An asparagine, set in a loop between a proline-serine pair and a phenylalanine, marked the site on the target, a fibronectin type-III domain-containing protein from Caldanaerobacter subterraneus subsp. tengcongensis. The binder was a nanobody of 126 residues. Every structure and every effect on binding described here was computed, not measured.

Target sequence: MTVPDEPVGFWVESIPGNDHTLLLTWSETKGAKYYEIYLVSDSTYKFIASTDKLEYYVTNLSPNTKYTFALIAVNELGPSNFVTASSTTDRGGHHHHHH

Starting nanobody: QVQLVESGGGLVQAGGSLRLSCAVSGRTFNLGRVGWFRQAPGKEREFVAGILWLIGRTYVADSAKGRFTISRDNAKNSVYLQMDSLKPEDTALYYCAAAVPKSSTSTSGSDYEYYWGQGTQVTVSS

The two are predicted to dock like this:
Amino acid sequence: MTVPDEPVGFWVESIPGNDHTLLLTWSETKGAKYYEIYLVSDSTYKFIASTDKLEYYVTNLSPNTKYTFALIAVNELGPSNFVTASSTTDRGGHHHHHH
Amino acid sequence: QVQLVESGGGLVQAGGSLRLSCAVSGRTFNLGRVGWFRQAPGKEREFVAGILWLIGRTYVADSAKGRFTISRDNAKNSVYLQMDSLKPEDTALYYCAAAVPKSSTSTSGSDYEYYWGQGTQVTVSS
């Protein structure tokens, strides 16, 4: 048994009409029991969540802002290598194309 | 292109503690993984503990769980192994190792180049 393979298919998507949330999705990873999600900022990595699902909604983000996340798969032996993905939250504000 | 220097080994009584240090120098901006291995006389080298360098996620071999803790100091490019509740069977030459990605992206373990220190002796007497 080895640590999991690194995750594949890792995508971050904006949600039209929701300027404070991004959706993270990825493919099932061989050897994984669960996944850990990190926010990447200025060469630092902040733990966001663990999940055994293949998706996660990150909330409480700023509008029209680019965010980068790191994803690892984890099993009893330890973590996989990580992968990253980025996206930009939807525009907020007063332009009357939302509400 | 990565150099590793271990220190902190020595002689200690069973039940005692030691703290090993590993200073990593050279091209250290993308180290991948850094960790500790050990080799006792007549035995194969075995993994002890490791850390994913950039995110700081640690992992420890079953034989060391609950007794050994790995940590890092990014400012000093250093990795530490705190060894508690030492047993005579922990006697070994302890090596620090770095797995550096062959490219600048995250890859599988087969895409790493490995660098090793010279080792520091840990001897646990009963």
């Amino acid at each position: 048994m080895t640590v999991p393979d690194e995750p594949v298919g890792f995508w971050v998507e904006s949600i039209p009409g929701n300027d404070h949330t991004l959706l993270l999705t990825w493919s099932e990873t061989k050897g994984a029991k669960y996944y850990e999600i990190y926010l990447v900022s200025d060469s630092t990595y902040k733990f966001i969540a663990s999940t055994d699902k293949l998706e996660y909604y990150v909330t409480n983000l700023s509008p029209n802002t680019k965010y980068t996340f790191a994803l690892i798969a984890v099993n009893e032996l330890g973590p996989s290598n990580f992968v990253t993905a980025s996206s930009t939250t939807d525009r907020g504000g007063h332009h009357h194309h939302h509400h | 292109q990565v150099q590793l220097v271990e220190s902190g080994g020595g002689l200690v009584q069973a039940g005692g503690s030691l703290r090993l240090s590993c200073a990593v120098s050279g091209r250290t901006f993308n180290l991948g993984r850094v960790g500790w291995f050990r080799q006792a006389p007549g035995k194969e080298r075995e993994f002890v503990a490791g850390i994913l360098w950039l995110i700081g996620r640690t992992y420890v071999a079953d034989s060391a769980k609950g007794r050994f803790t790995i940590s890092r100091d990014n400012a000093k490019n250093s990795v530490y192994l705190q060894m508690d509740s030492l047993k005579p069977e922990d006697t070994a030459l302890y090596y620090c190792a770095a797995a550096v990605p062959k490219s600048s992206t995250s890859t599988s373990g087969s895409d790493y180049e490995y660098y090793w220190g010279q080792g520091t002796q840990v001897t646990v007497s009963s």

Numbering runs sequentially along each chain, without an antibody scheme. The asparagine was target N81, and it was met by binder R33 from CDR1 and Y112 from CDR3. In CDR2, binder L52, L54, I55 and Y59 covered a surface formed by target Y38, Y45, G78, P79 and F82. Binder R57 made a salt bridge with target E36 and a hydrogen bond to Y34, while the backbone of binder T107 bonded to target E6. Each round edited the template, meaning the best design so far, and was compared with it.

## Round 1: R33I

With R33I, predicted affinity was lower. Binder R33 had hydrogen-bonded to target N81 and to the backbone of P79. Isoleucine is shorter and has no side-chain donor, which probably mattered here, although the edited nanobody could not be placed reliably. The template kept its arginine.

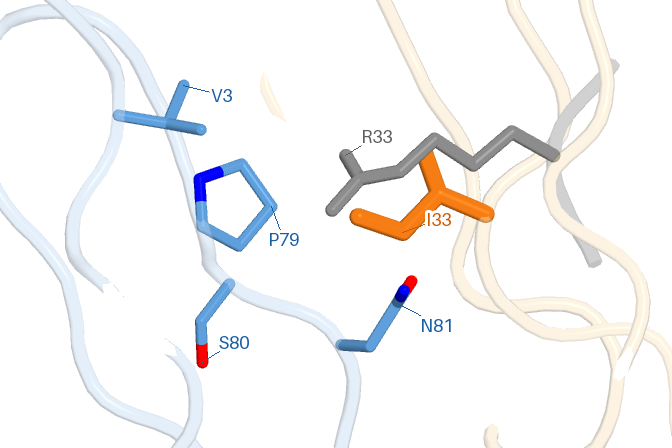
R33I near target P79, S80 and N81, with the old side chain in gray, the new one in orange and target residues in blue. These views use one predicted model apiece and draw its polar contacts as dashes; the description keeps to bonds found in a majority of the models.

## Round 2: L54Y

The L54Y variant was predicted to bind worse. Binder L54 had rested against the target aromatics Y45 and F82. Adding another ring might seem a natural match, but no dependable model of the complex emerged, and tyrosine may have been too bulky for the space. The edit was dropped.

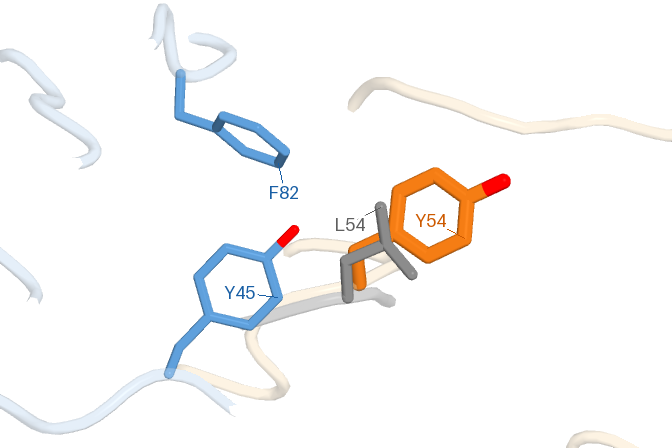
L54Y beside target Y45 and F82.

## Round 3: Y59V

Y59V gave a nanobody predicted to bind more weakly. Binder Y59 had lain over target G78 and P79, where glycine's lack of a side chain lets a flat ring approach the backbone. Valine presumably could not cover the same surface, though its placement remained uncertain. Y59 stayed.

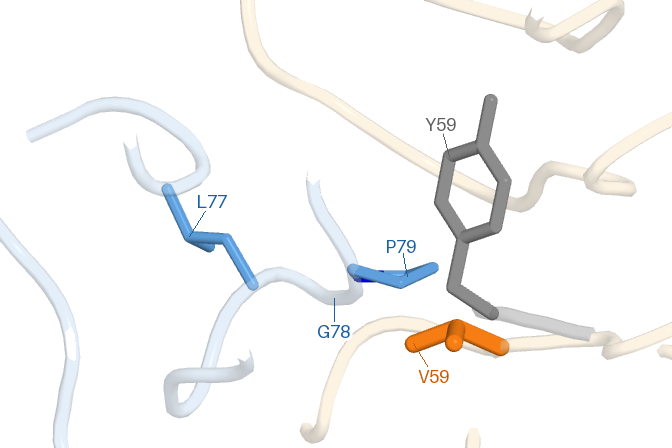
Y59V beside target L77, G78 and P79.

## Round 4: L52I

Predicted affinity was lower for L52I. Binder L52 had been in contact with target P79, and the variant had no trustworthy docked arrangement. Isoleucine matches leucine in size and hydrophobicity but branches closer to the backbone, so shape was the likely problem. The template was unchanged.

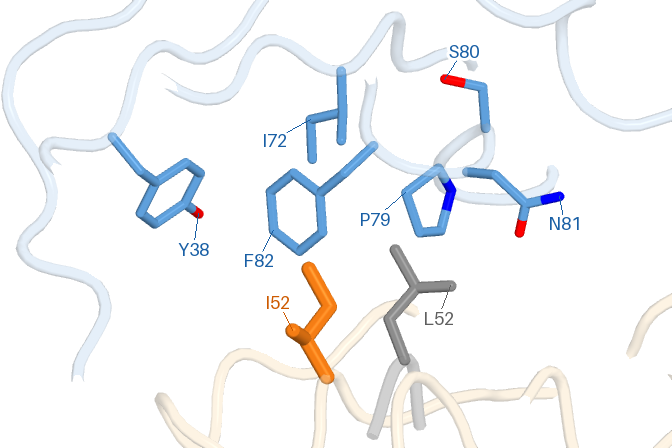
L52I among target Y38, I72, P79, N81 and F82.

## Round 5: Y112A

After Y112A, the design was predicted to bind worse. Binder Y112 had both leaned against target N81 and hydrogen-bonded to it. Alanine's methyl group can supply neither the reach nor the bond, a plausible explanation that the uncertain model could not confirm. This edit was also discarded.

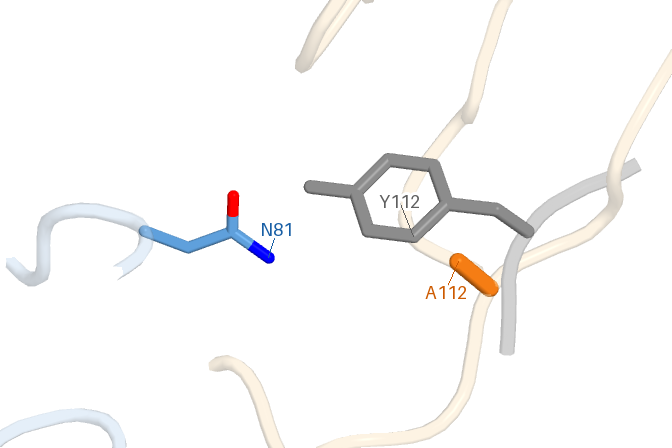
Y112A beside target N81.

## Round 6: L31N and L54A

Together, L31N and L54A were predicted to make the nanobody bind far more tightly. Binder L31 had made no persistent contact with the target. N31 settled against target N81 and F82 and hydrogen-bonded to the backbone of F82, an interaction well suited to a short amide. Binder A54 still touched target Y45 and F82 despite its smaller size.

The new bond may have anchored CDR1, and alanine may have eased crowding, but this round could not divide the credit. Both edits entered the template.

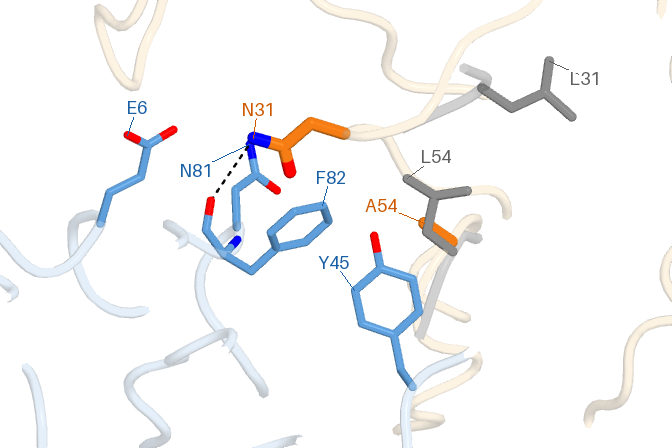
L31N and L54A with target E6, Y45, N81 and F82.

## Round 7: L52V

L52V left predicted affinity much lower. In the new template, binder L52 reached target I72 as well as P79. Valine lost both and touched F82 instead, and a new hydrogen bond from binder R33 to the backbone of target S80 did not compensate. Like isoleucine, valine branches early, suggesting again that leucine's shape mattered. L52 was retained.

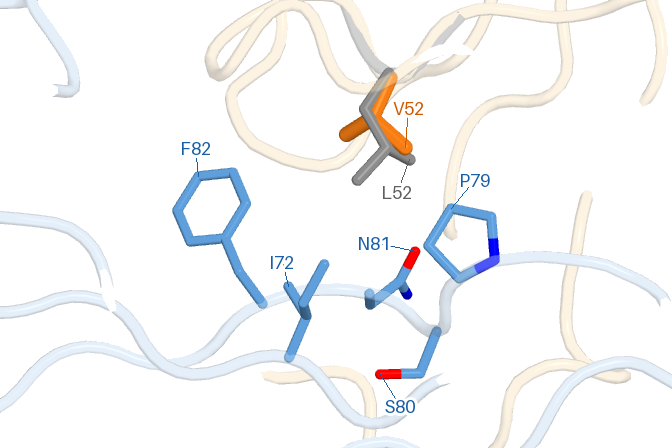
L52V among target I72, P79, N81 and F82.

## Round 8: L52R

The nanobody carrying L52R was predicted to bind far worse. Its position on the target was poorly defined, so nothing could be seen replacing leucine's contacts with target I72 and P79. A long, charged side chain was probably a poor match for these nonpolar neighbours. Leucine remained in the template.

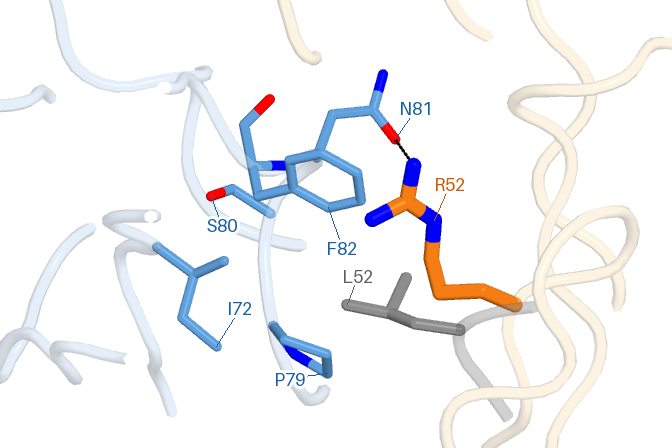
L52R among target I72, P79, N81 and F82.

## Round 9: Y59H and Y112I

Combining Y59H with Y112I gave a much lower predicted affinity. Histidine offered a smaller, more polar ring where binder Y59 had covered target G78 and P79, and isoleucine could not reproduce the hydrogen bond from binder Y112 to target N81. The complex could not be modelled with confidence, and either edit or both could have been responsible. Neither was kept.

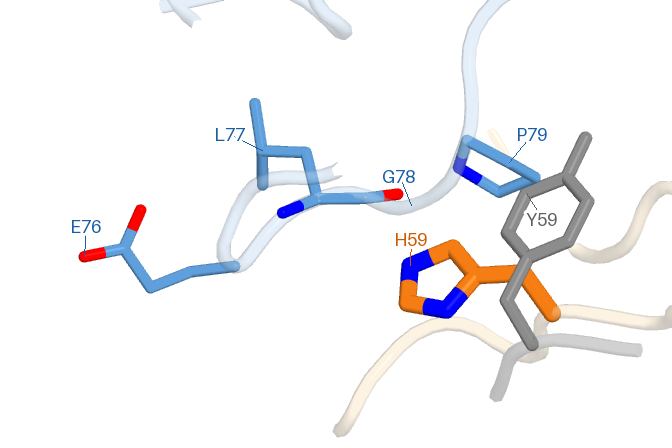
Y59H beside target E76, L77, G78 and P79.

## Round 10: G109H

With G109H, the design was predicted to bind better. Binder G109, in CDR3, had no lasting contact with the target, and histidine only grazed target E6. So faint a contact did not explain the gain. Replacing glycine may have restrained the loop, or a polar ring may have suited the acidic stretch near the target's N-terminus. H109 joined the template.

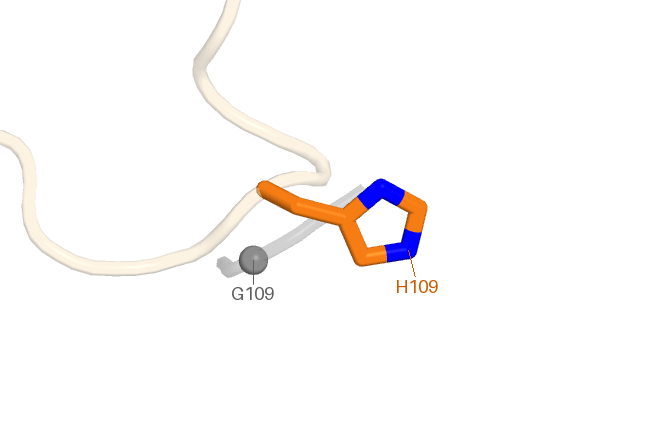
G109H, with no target residue close enough to be drawn.

## Round 11: N31M

N31M was predicted to make the nanobody bind far more weakly. Binder N31 had touched target F82 and bonded to its backbone, whereas methionine found no stable partner and the nanobody shifted on the target. Binder N30 lost a hydrogen bond to target Y45, and binder R57 lost its packing against target E36. Binder Y112 picked up a bond to the F82 backbone, but this was not enough. The amide seemed to help hold the whole arrangement in register, and it stayed.

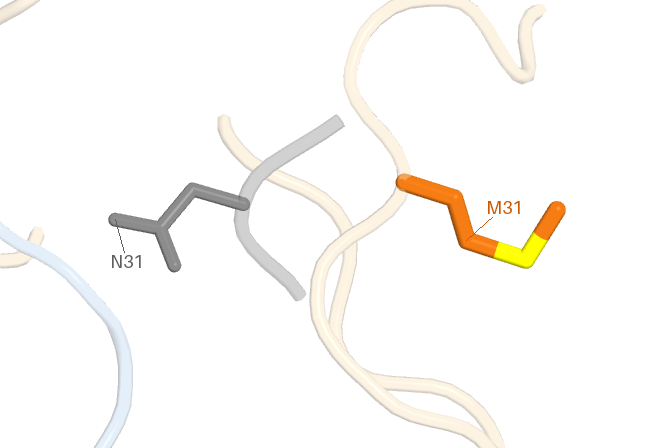
N31M, with the old binder laid onto the new pose and no target residue close enough to be drawn.

## Round 12: R33Q and Y112H

For the pair R33Q and Y112H, predicted affinity was far lower. Binder R33 and Y112 had both hydrogen-bonded to target N81, with R33 also reaching the P79 backbone. Glutamine and histidine can form such bonds, but each is shorter than the residue it replaced and may have fallen short. No reliable placement was available to test this, and the effects could not be separated. Both edits were rejected.

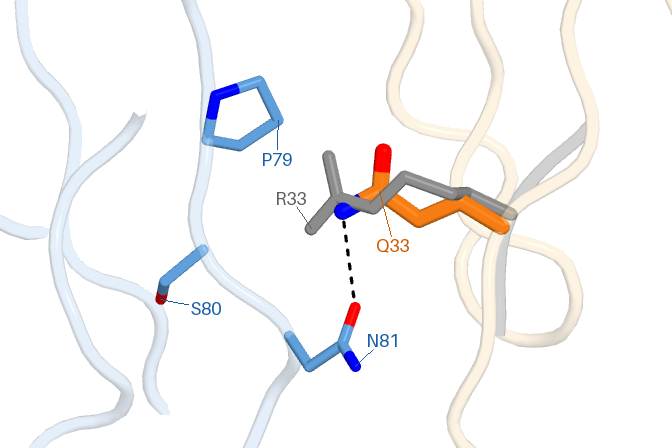
R33Q beside target P79, S80 and N81.

## Round 13: R33S and Y112L

The variant with R33S and Y112L was predicted to bind much worse. Binder S33 and L112 each only brushed target N81, and the hydrogen bonds made by arginine and tyrosine were gone, including the one to the backbone of target P79. Serine was probably too short, and leucine had no polar group to offer. The share of each was unknown, and the template stood.

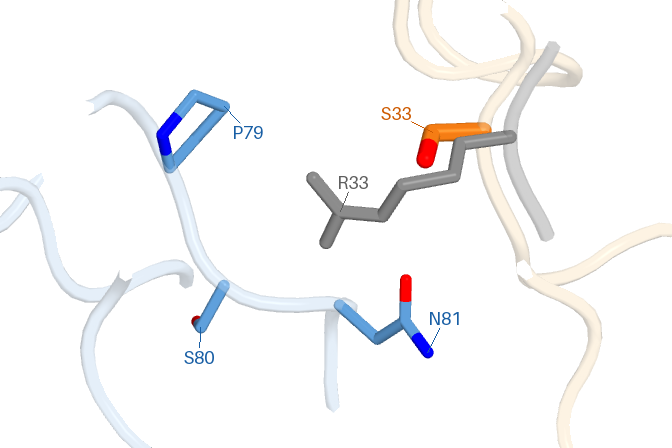
R33S beside target P79, S80 and N81.

## Round 14: Y112E

Predicted affinity was higher with Y112E. Glutamate gave up tyrosine's packing against target N81 but kept a hydrogen bond to it, as a carboxylate can by accepting one from an amide. Elsewhere in CDR3, binder T107 came to rest against target E6, and the backbone of binder S108 bonded to that residue.

The ring was thus dispensable. Set beside Y112A, the result suggested that the position needed a polar group able to reach N81, and the gain may have come from better seating of the loop. E112 was carried forward.

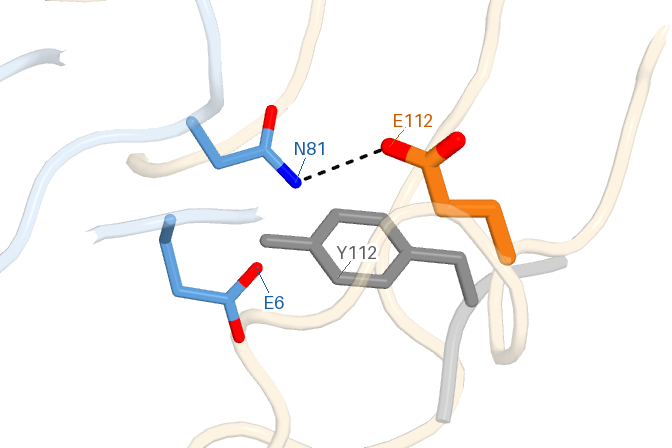
Y112E with target E6 and N81.

## Round 15: P101E

P101E yielded a design predicted to bind more weakly. Binder P101 had only skimmed target N81, while glutamate brought a negative charge close to target E6. The newly gained contacts of binder T107 and S108 with E6 disappeared. Repulsion probably contributed, as may the loss of proline's rigidity. The edit was not adopted.

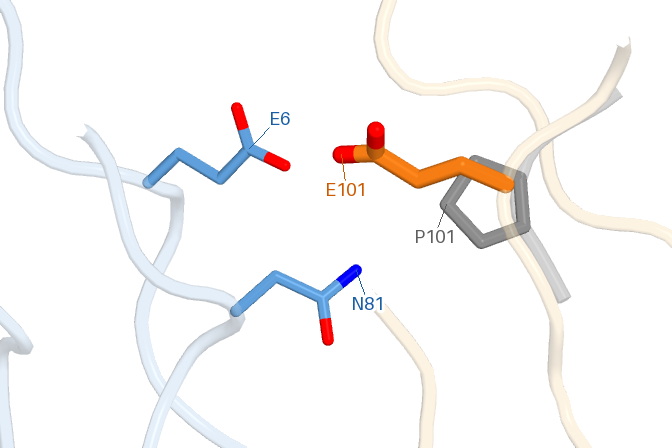
P101E with target E6 and N81.

## Round 16: P101S

With P101S, too, the nanobody was predicted to bind worse. Serine made no consistent contact in place of proline's light touch on target N81, and binder T107 lost its packing against target E6. Since serine is neutral, repulsion could not account for both results at this position. Proline more likely helped by shaping CDR3, and it was kept.

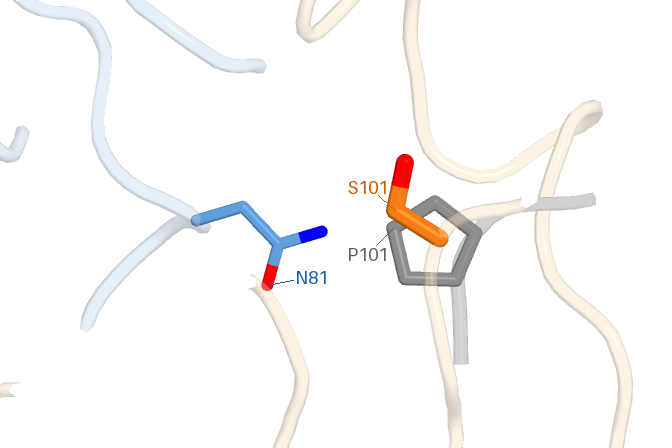
P101S near target N81.

## Round 17: N31L

Restoring the original leucine with N31L made predicted affinity much lower. The contacts of binder N31 with target N81 and F82 vanished, backbone hydrogen bond included, and leucine formed no durable replacement. Binder L52 also lost touch with target I72. Because A54 was still present, this reversal showed that N31 mattered in its own right in this template, leaving the separate contribution of L54A unknown. N31 stayed.

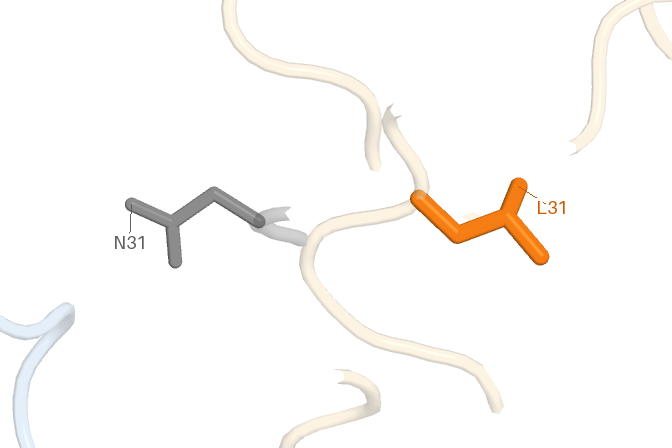
N31L, with the old binder laid onto the new pose and no target residue close enough to be drawn.

## The final design

The best design was the template from round 14, carrying L31N, L54A, G109H and Y112E. It was predicted to bind far more tightly than the starting nanobody, and its interface was modelled with confidence. In that model, binder H109 lay against target V3 and hydrogen-bonded to D5, and the backbone of binder T107 bonded to target N81.

Final nanobody: QVQLVESGGGLVQAGGSLRLSCAVSGRTFNNGRVGWFRQAPGKEREFVAGILWAIGRTYVADSAKGRFTISRDNAKNSVYLQMDSLKPEDTALYYCAAAVPKSSTSTSHSDEEYYWGQGTQVTVSS

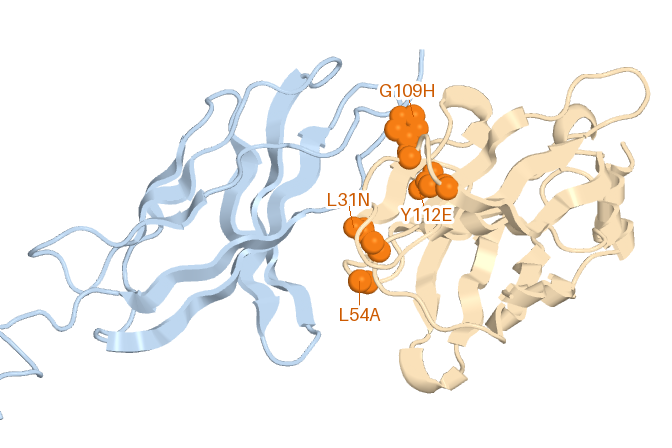
The final complex, with the target in pale blue, the binder in pale orange and the side chains that differ from the start as orange spheres.

## What the predictions favored

The interface centred on the target loop from G78 to F82. Around N81 and the neighbouring backbone, the predictions favored polar side chains of suitable reach: asparagine at binder position 31, arginine at 33 and glutamate, ahead of tyrosine, at 112. Nonpolar replacements at these positions fared worse.

The adjacent hydrophobic surface favored a close fit over bulk. Leucine at binder position 52 suited target I72 and P79, and tyrosine at 59 covered G78 and P79. Against target Y45 and F82, alanine at 54 was sufficient alongside N31. Binder I55, against target Y38, Y45 and F82, and binder R57, paired with target Y34 and E36, were part of both the starting and final interfaces but were never varied.

Along the target's acidic N-terminal stretch, the predictions favored histidine at binder position 109 and proline at 101, which probably held T107 and S108 toward E6. They argued against early branching or positive charge at 52, a large ring at 54, valine at 59, a negative charge close to target E6, and giving up the hydrogen bonds around target N81.